# Fitting a minibinder to a sulfur carrier protein

The surface this binder covers is largely hydrophobic: a few strands and their neighboring loops, next to a tail carrying two prolines and a phenylalanine. It belongs to the molybdopterin synthase sulfur carrier subunit from Chitinophagaceae. All structures here are computed, and every verdict on binding comes from a prediction about the interface, not a measurement.

Target sequence: MQSFFRVKGQMMETTILFFGQLTDITGKSSIVFDTTGIQDTDQLKEKLYETYPALRNSKYIIAIDKELIAQAGKIKPGATIAFLPPFSGG

Starting binder, a helical protein of 78 residues: SRREDAKQLINLVMFVSPDPELARKIARGLENGGGTEEELEKLFEELVKQAAKVQGMTKRQEETLLDIMKNALKKIFQ

A model of the two together, with the target as the first chain:
């Protein structure tokens, strides 16, 4: 009898960097997130809010592969995404 | 346009900077005729250094933030 194996087609993972106070919400400066089926940053945000609800109430802007976006941007395989809050030091 | 790209970068700088005086200096440099790309890159290096100290950034975070700023600047000076 042959062992089961999982066919791993079309899996997509995205590296996400969190800056400033956002790391207090996520507990991490960087995560690898399953973005299979996620096409843009608006969809990414909603999926992240399921795991990190407090992020929904946070102020931030987004960069994809070190390029700032003003509106939702497409997410390609292997992308790196940065969430940039105000860096208030007081 | 360059003017719109400059406004967007100014808004980013004002949004993220831990130092309002440095942010205003960068904003003046981004206006037409205010500064060169090289001068502004040096100011972004200072902004990122200050942010990294205040926020305790990893080296990867610091380098990524600087690259984000530099890439936005290159779009303005194209």
């Amino acid at each position: 009898m042959q062992s089961f194996f999982r066919v791993k087609g079309q899996m997509m993972e995205t590296t996400i960097l969190f800056f400033g106070q956002l790391t207090d919400i996520t507990g991490k400066s960087s995560i690898v997130f399953d973005t299979t089926g996620i096409q843009d940053t608006d969809q990414l945000k909603e999926k992240l809010y399921e795991t990190y609800p407090a992020l929904r109430n946070s102020k931030y802007i987004i960069a994809i592969d070190k390029e700032l976006i003003a509106q939702a941007g497409k997410i390609k395989p292997g992308a790196t995404i940065a969430f940039l809050p105000p860096f208030s030091g007081g | 346009s360059r003017r719109e790209d400059a406004k967007q970068l100014i808004n980013l700088v004002m949004f993220v900077s831990p130092d309002p005086e440095l942010a205003r200096k960068i904003a003046r440099g981004l206006e037409n005729g205010g500064g060169t790309e090289e001068e502004l890159e040096k100011l972004f290096e200072e902004l990122v250094k200050q942010a990294a100290k205040v926020q305790g950034m990893t080296k990867r975070q610091e380098e990524t933030l600087l690259d984000i700023m530099k890439n936005a600047l290159k779009k303005i000076f194209q």

Mutations always refer to the binder. Each variant is built from and compared with the running best, initially the starting design.

## Helix 1 and the target's tail

What does F15M/V16T do in helix 1? It is predicted to stabilize the complex and becomes the running best. Binder F15 lay against target I61 and P86. Methionine keeps both, reaches P85 and forms a backbone-to-backbone hydrogen bond with F87, while threonine touches F87 as valine did. A flexible side chain may let the backbones meet, though neither mutation is tested alone.

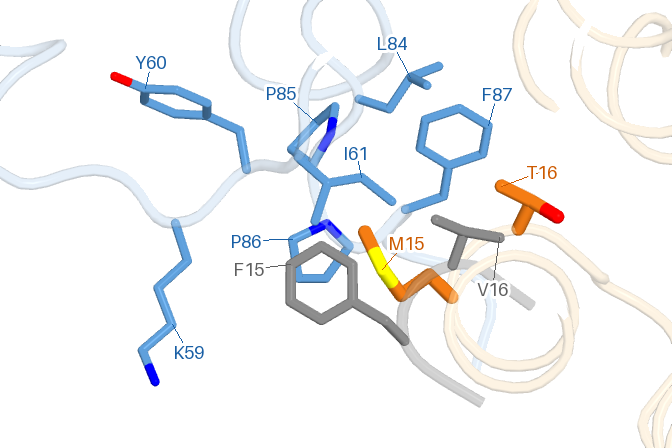
F15M/V16T near target I61, P85, P86 and F87, with old side chains gray, new ones orange and target residues blue. Dashes in these pictures mark polar contacts in a single prediction; the text follows the consensus of the predictions, so the two can differ.

How does M15N fare together with D67E in helix 4? The pair scores above the running best and is carried forward. Asparagine gives up target I61 and P85 but retains P86 and the backbone bond to F87. Glutamate still touches target K66, without aspartate's salt bridge. These thinner contacts do not explain the gain.

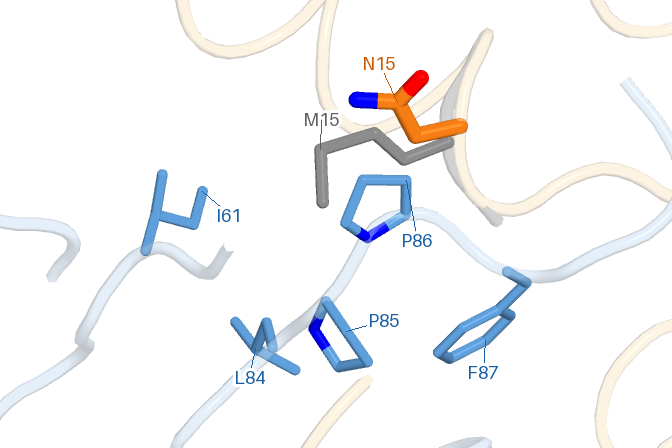
M15N beside target I61, P85, P86 and F87.

## Helix 4 and the target's strands

Is there room in helix 4 for T64W/N71E? This variant ranks far worse. Threonine touched target L17, and tryptophan adds D65, K66 and T80. However, glutamate loses binder N71's hydrogen bond to the backbone of target K66, and binder L12 and L65 lose hydrophobic contacts. The bulky ring may disturb the fit, or the lost bond may matter more.

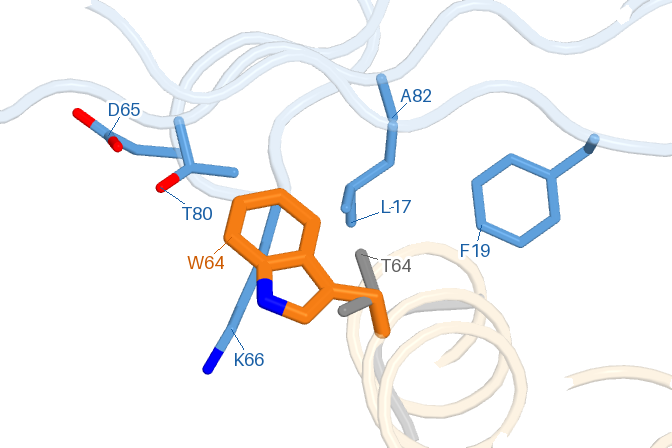
T64W among target L17, D65, K66 and T80.

What about L12F in helix 1 with Q61I in helix 4? The calculation strongly disfavors them. Phenylalanine keeps target L84 but trades L68 for P85. Binder Q61 touched target F19 and S29 and hydrogen-bonded to the backbone of F18; isoleucine, with no polar group to offer, keeps only F19. Binder Q55 and M57 also leave target F87, suggesting a wider disturbance.

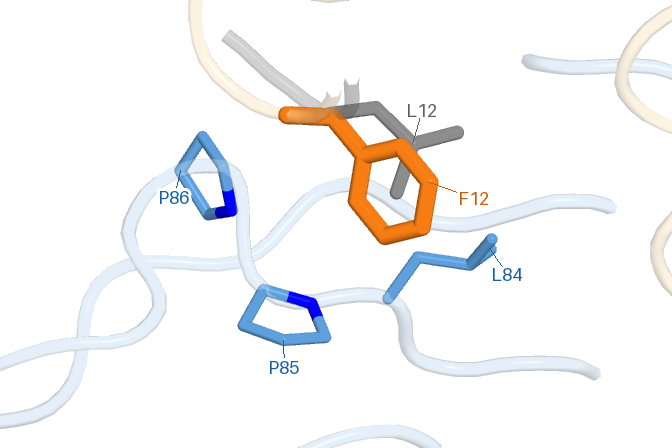
L12F near target L84, P85 and P86, with the old binder superimposed on the new pose.

Does L12F behave differently within L12F/M57F/Q61L/E67S? The combination scores far below the running best. No reliable placement emerges, so the new contacts are unknown. Leucine cannot make glutamine's side-chain hydrogen bond, and a rigid ring may poorly replace binder M57, which lies in a loop against target F19 and F87.

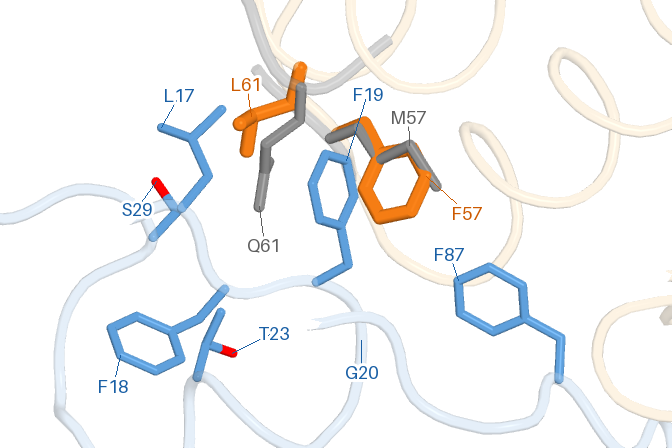
Q61L and M57F with target F18, F19, S29 and F87.

What happens with two smaller residues in helix 4, Q61G/N71S? They are predicted to destabilize the complex greatly. Glycine only grazes target F19, and serine only brushes target K66 and E67. The bonds to the F18 and K66 backbones disappear, as does binder N15's bond to F87. The original amides plausibly hold the helix in register.

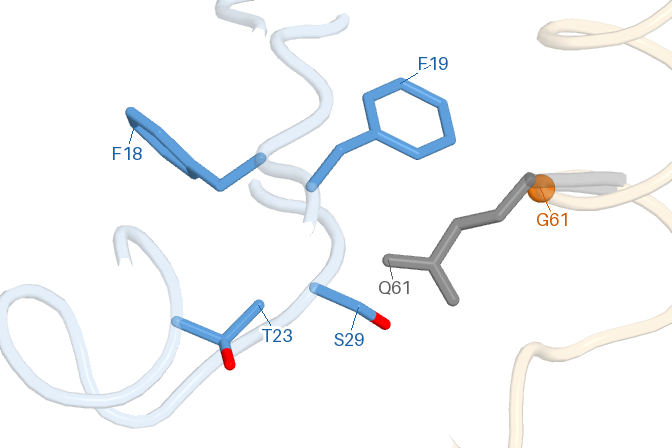
Q61G near target F18, F19 and S29.

How does the middle of helix 4 take T64E/I68V? The variant ranks worse. Glutamate keeps target L17, adds F19 and forms a salt bridge with K66. Valine keeps target A63, K66 and L68 but falls short of L84, while helix 1 loses contacts with L68 and F87. The new charge pair apparently cannot offset looser packing.

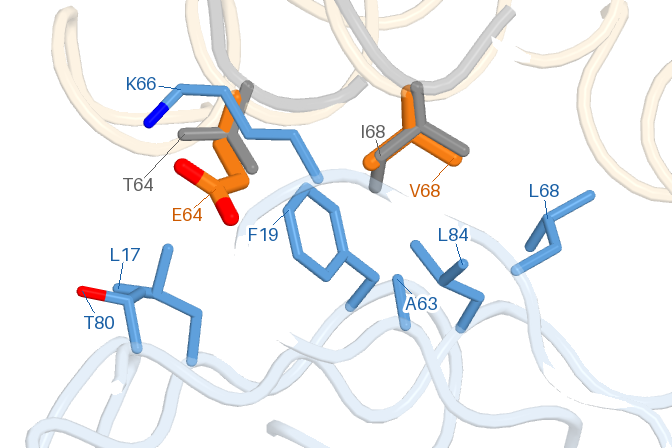
I68V and T64E near target L17, F19, A63, K66, L68 and L84.

## Around the target's F87 and L17

Will Q55H in helix 3 and R60L in helix 4 shift the ranking? It stays about level, and neither is kept. Histidine rests on target F87 as glutamine did, and leucine replaces arginine against L17. These sites seem to accept quite different side chains.

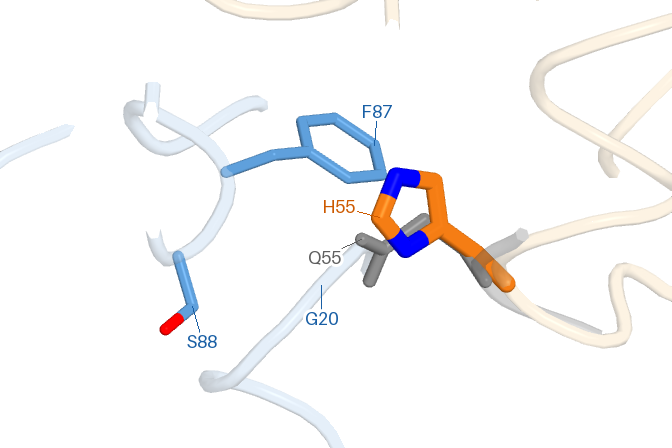
Q55H beside target G20, F87 and S88.

What if N15M/T16V brings earlier residues back to helix 1? The calculation has no clear preference, so the running best stands. Methionine regains target I61 and P85, valine stays on F87, and binder I68 loses target L84. The backbone bond to F87 persists and may count for more than the extra packing.

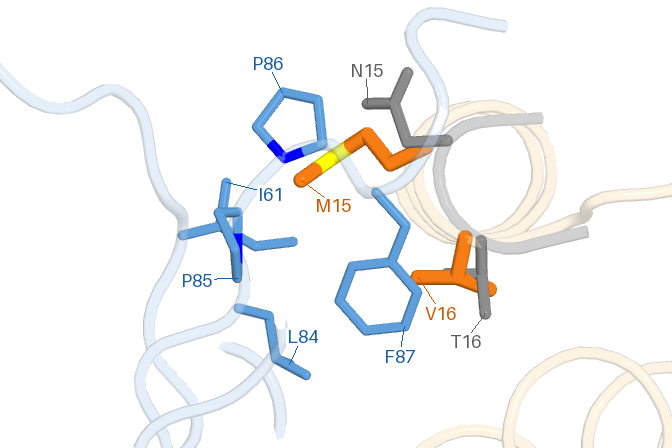
N15M/T16V near target I61, P85, P86 and F87.

Can the interface accommodate L12I/M57G/R60K/N71H? This set ranks far worse. Lysine preserves the contact with target L17, but isoleucine loses L84, and glycine abandons F19 and F87. Histidine touches target K66 and E67 without asparagine's hydrogen bond, and binder N15's backbone bond to F87 also goes. The losses are too scattered to blame on one mutation.

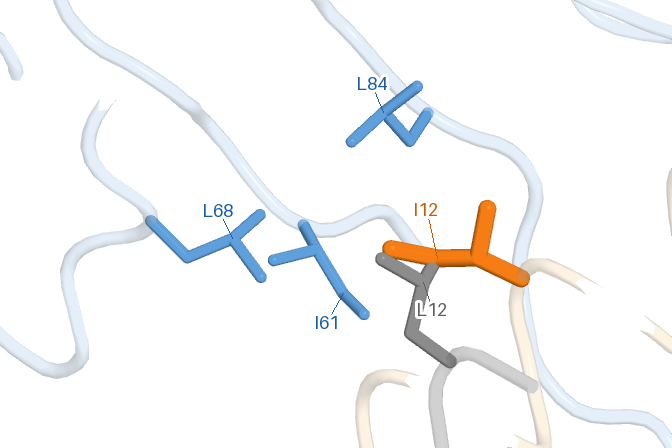
L12I near target I61, L68 and L84.

What do the larger side chains of N15Y/N71R bring? They score about the same and are not adopted. Tyrosine spreads over target K59, I61, P85 and P86, retaining the backbone bond to F87. Arginine hydrogen-bonds to the backbone of target D65 instead of K66 and forms a salt bridge with target E67. Its closeness to the positive K66 may offset these gains.

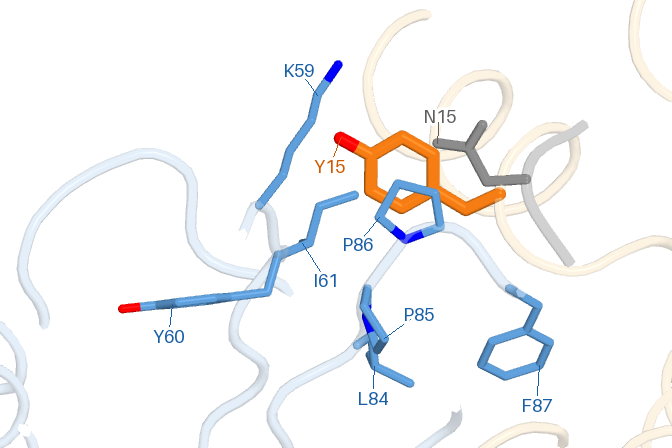
N15Y near target K59, I61, P85, P86 and F87.

## The hydrophobic face and the helices around it

And if N71R is paired with Q61I instead? The complex is predicted to be much less stable. Arginine again bonds to the target D65 backbone, now without the salt bridge. Isoleucine again loses target F18 and S29, and binder T16 and M57 leave F87. Since N71R was tolerated alongside N15Y, Q61I is the likelier cause.

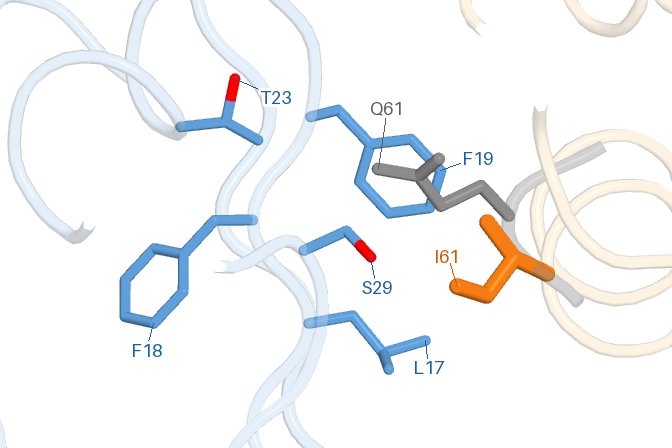
Q61I near target F18, F19 and S29.

Where does L12E/R60E/Q61S/I68Y land, with changes in helices 1 and 4? It scores far below the running best. The modelled placement is too uncertain to read contacts from. Glutamate puts a charge where binder L12 met target L68 and L84, tyrosine may crowd the space binder I68 filled, and serine is probably too short to replace Q61.

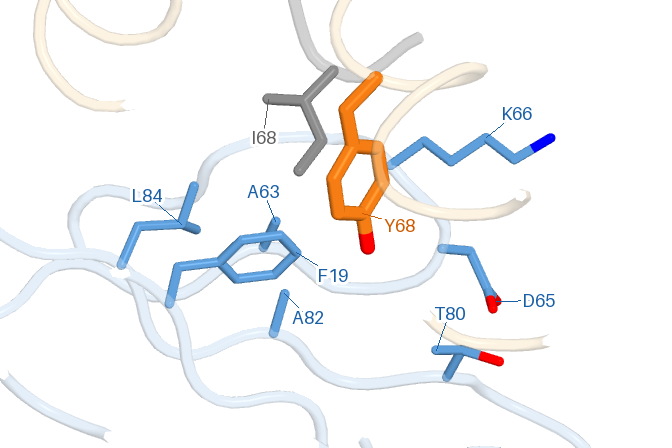
I68Y with target A63, K66 and L84.

What follows when N15M/T16V is joined by R24E in helix 2 and V54A in helix 3? The calculation disfavors this variant. Methionine touches target I61, L84, P85 and P86 and keeps the F87 bond, with valine also on F87. Binder positions 24 and 54 make no lasting target contact before or after. Because N15M/T16V alone was neutral, the added pair appears responsible, perhaps through the binder's own fold or charge.

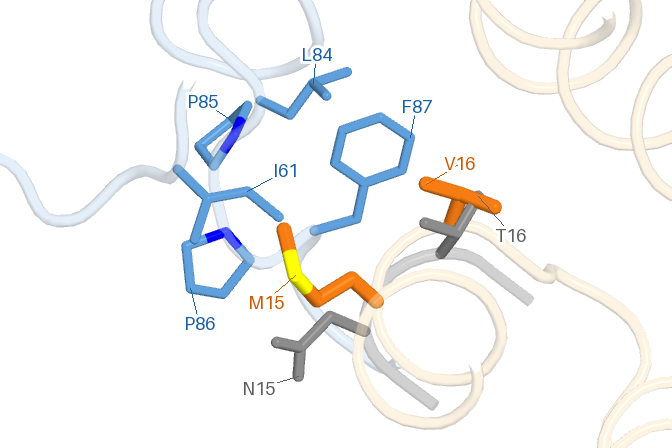
N15M/T16V beside target I61, L84, P85, P86 and F87.

How do helices 3 and 4 respond to Q55T/L65H? The result ranks far worse. The binder shifts on the target: threonine leaves F87 for P85, S88 and a backbone bond with Q21, while histidine leaves F19 for L84 and F87. Helix 1 loses its contacts with target L68. A polar ring may suit target F19 poorly compared with leucine, though Q55T could contribute.

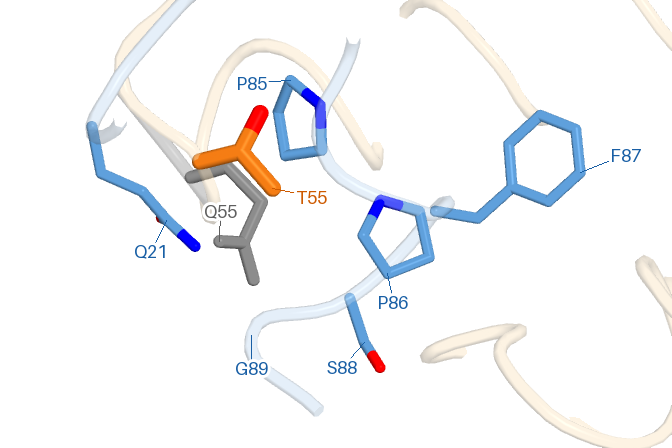
Q55T near target Q21, P85, F87 and S88, with the old binder superimposed on the new pose.

## The edges of the interface

Does R60Q/A72G in helix 4 make a difference? The ranking hardly moves, and the running best is retained. Glutamine touches target L17 as arginine did, and glycine gives up only alanine's faint contact with target L68. A positive charge at binder position 60 seems dispensable.

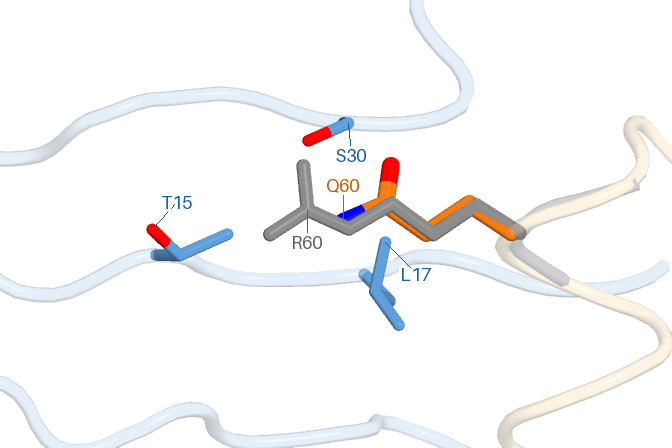
R60Q near target T15, L17 and S30.

What comes of Q8L/N11K/N15M in helix 1 combined with R60Y? The calculation favors this variant, which becomes the running best. Binder Q8 touched target L68 and hydrogen-bonded to the I69 backbone; leucine exchanges that bond for packing across L68, I69 and A70. Lysine reaches target I61, where asparagine had no lasting contact. Methionine adds I61 and P85, and tyrosine stays on L17. Binder A51 also meets target F87, although binder I68 loses L84. Broader nonpolar coverage plausibly helps, but no mutation can be credited alone.

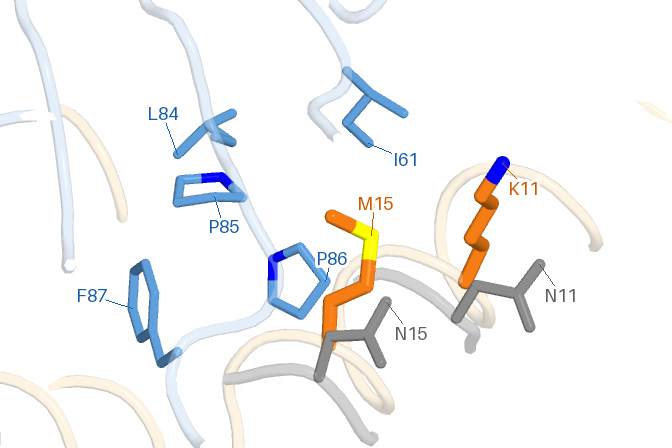
N15M and N11K near target I61, P85, P86 and F87.

How does K11E/M15R/E67S/N71H compare with that design? It is predicted to destabilize the complex. Glutamate still touches target I61, and serine still touches K66. Arginine keeps the F87 bond but loses P85, while histidine forfeits the bond to the K66 backbone. Binder L12 leaves target I61, and A51 and L65 leave F87, so both packing and hydrogen bonding may suffer.

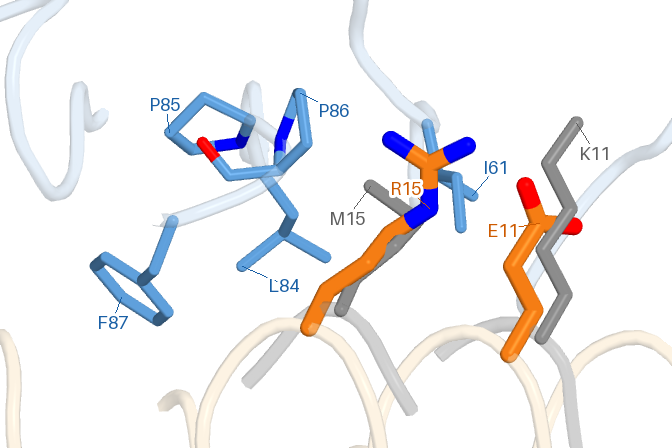
M15R and K11E near target I61, P85, P86 and F87.

## The interface as a whole

The best design carries Q8L/N11K/F15M/V16T/R60Y/D67E. It ranks far better than the start, and its interface is predicted with confidence.

Final sequence: SRREDAKLLIKLVMMTSPDPELARKIARGLENGGGTEEELEKLFEELVKQAAKVQGMTKYQEETLLEIMKNALKKIFQ

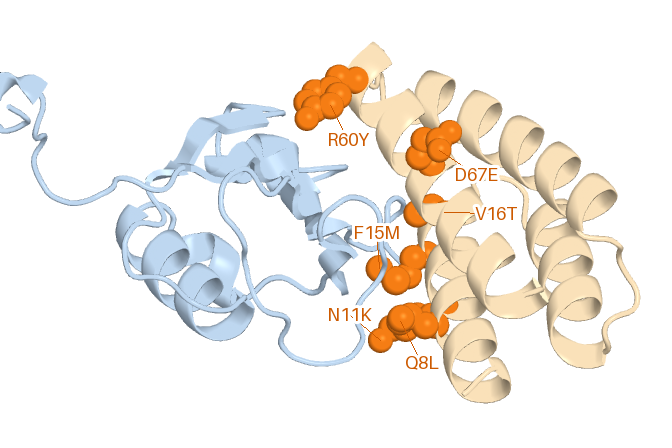
The final complex, with the target pale blue, the binder pale orange and side chains that differ from the start as orange spheres.

The predictions favor broad nonpolar packing, located by hydrogen bonds to the target's backbone. Binder Q61 offers an amide to target F18, and every variant replacing it ranks far worse, although it never changes alone. Position 71 also suits a donor: asparagine bonds to target K66, and arginine, reaching D65, is tolerated in one pairing. Position 15 bonds to target F87 through its backbone and accepts methionine, asparagine or tyrosine.

Around these bonds, the favored design uses medium-sized hydrophobic side chains. Binder L8 covers target L68 to A70, L12 meets I61, L68 and L84, M57 and L65 lie on F19 and F87, and I68 sits against A63, K66 and L68. Small T16 and T64 touch target F87 and L17, the long side chain of K11 reaches I61, and position 60 tolerates varied residues against L17.

The calculation disfavors combinations that put bulky rings at binder positions 12, 57, 64 or 68, polar groups at 12 or 65, or glycine at 57 or 61. Because these mutations come in groups, each warning is an inference. Extra contacts or a new salt bridge do not reliably improve the ranking, and even changes away from the interface can lower it.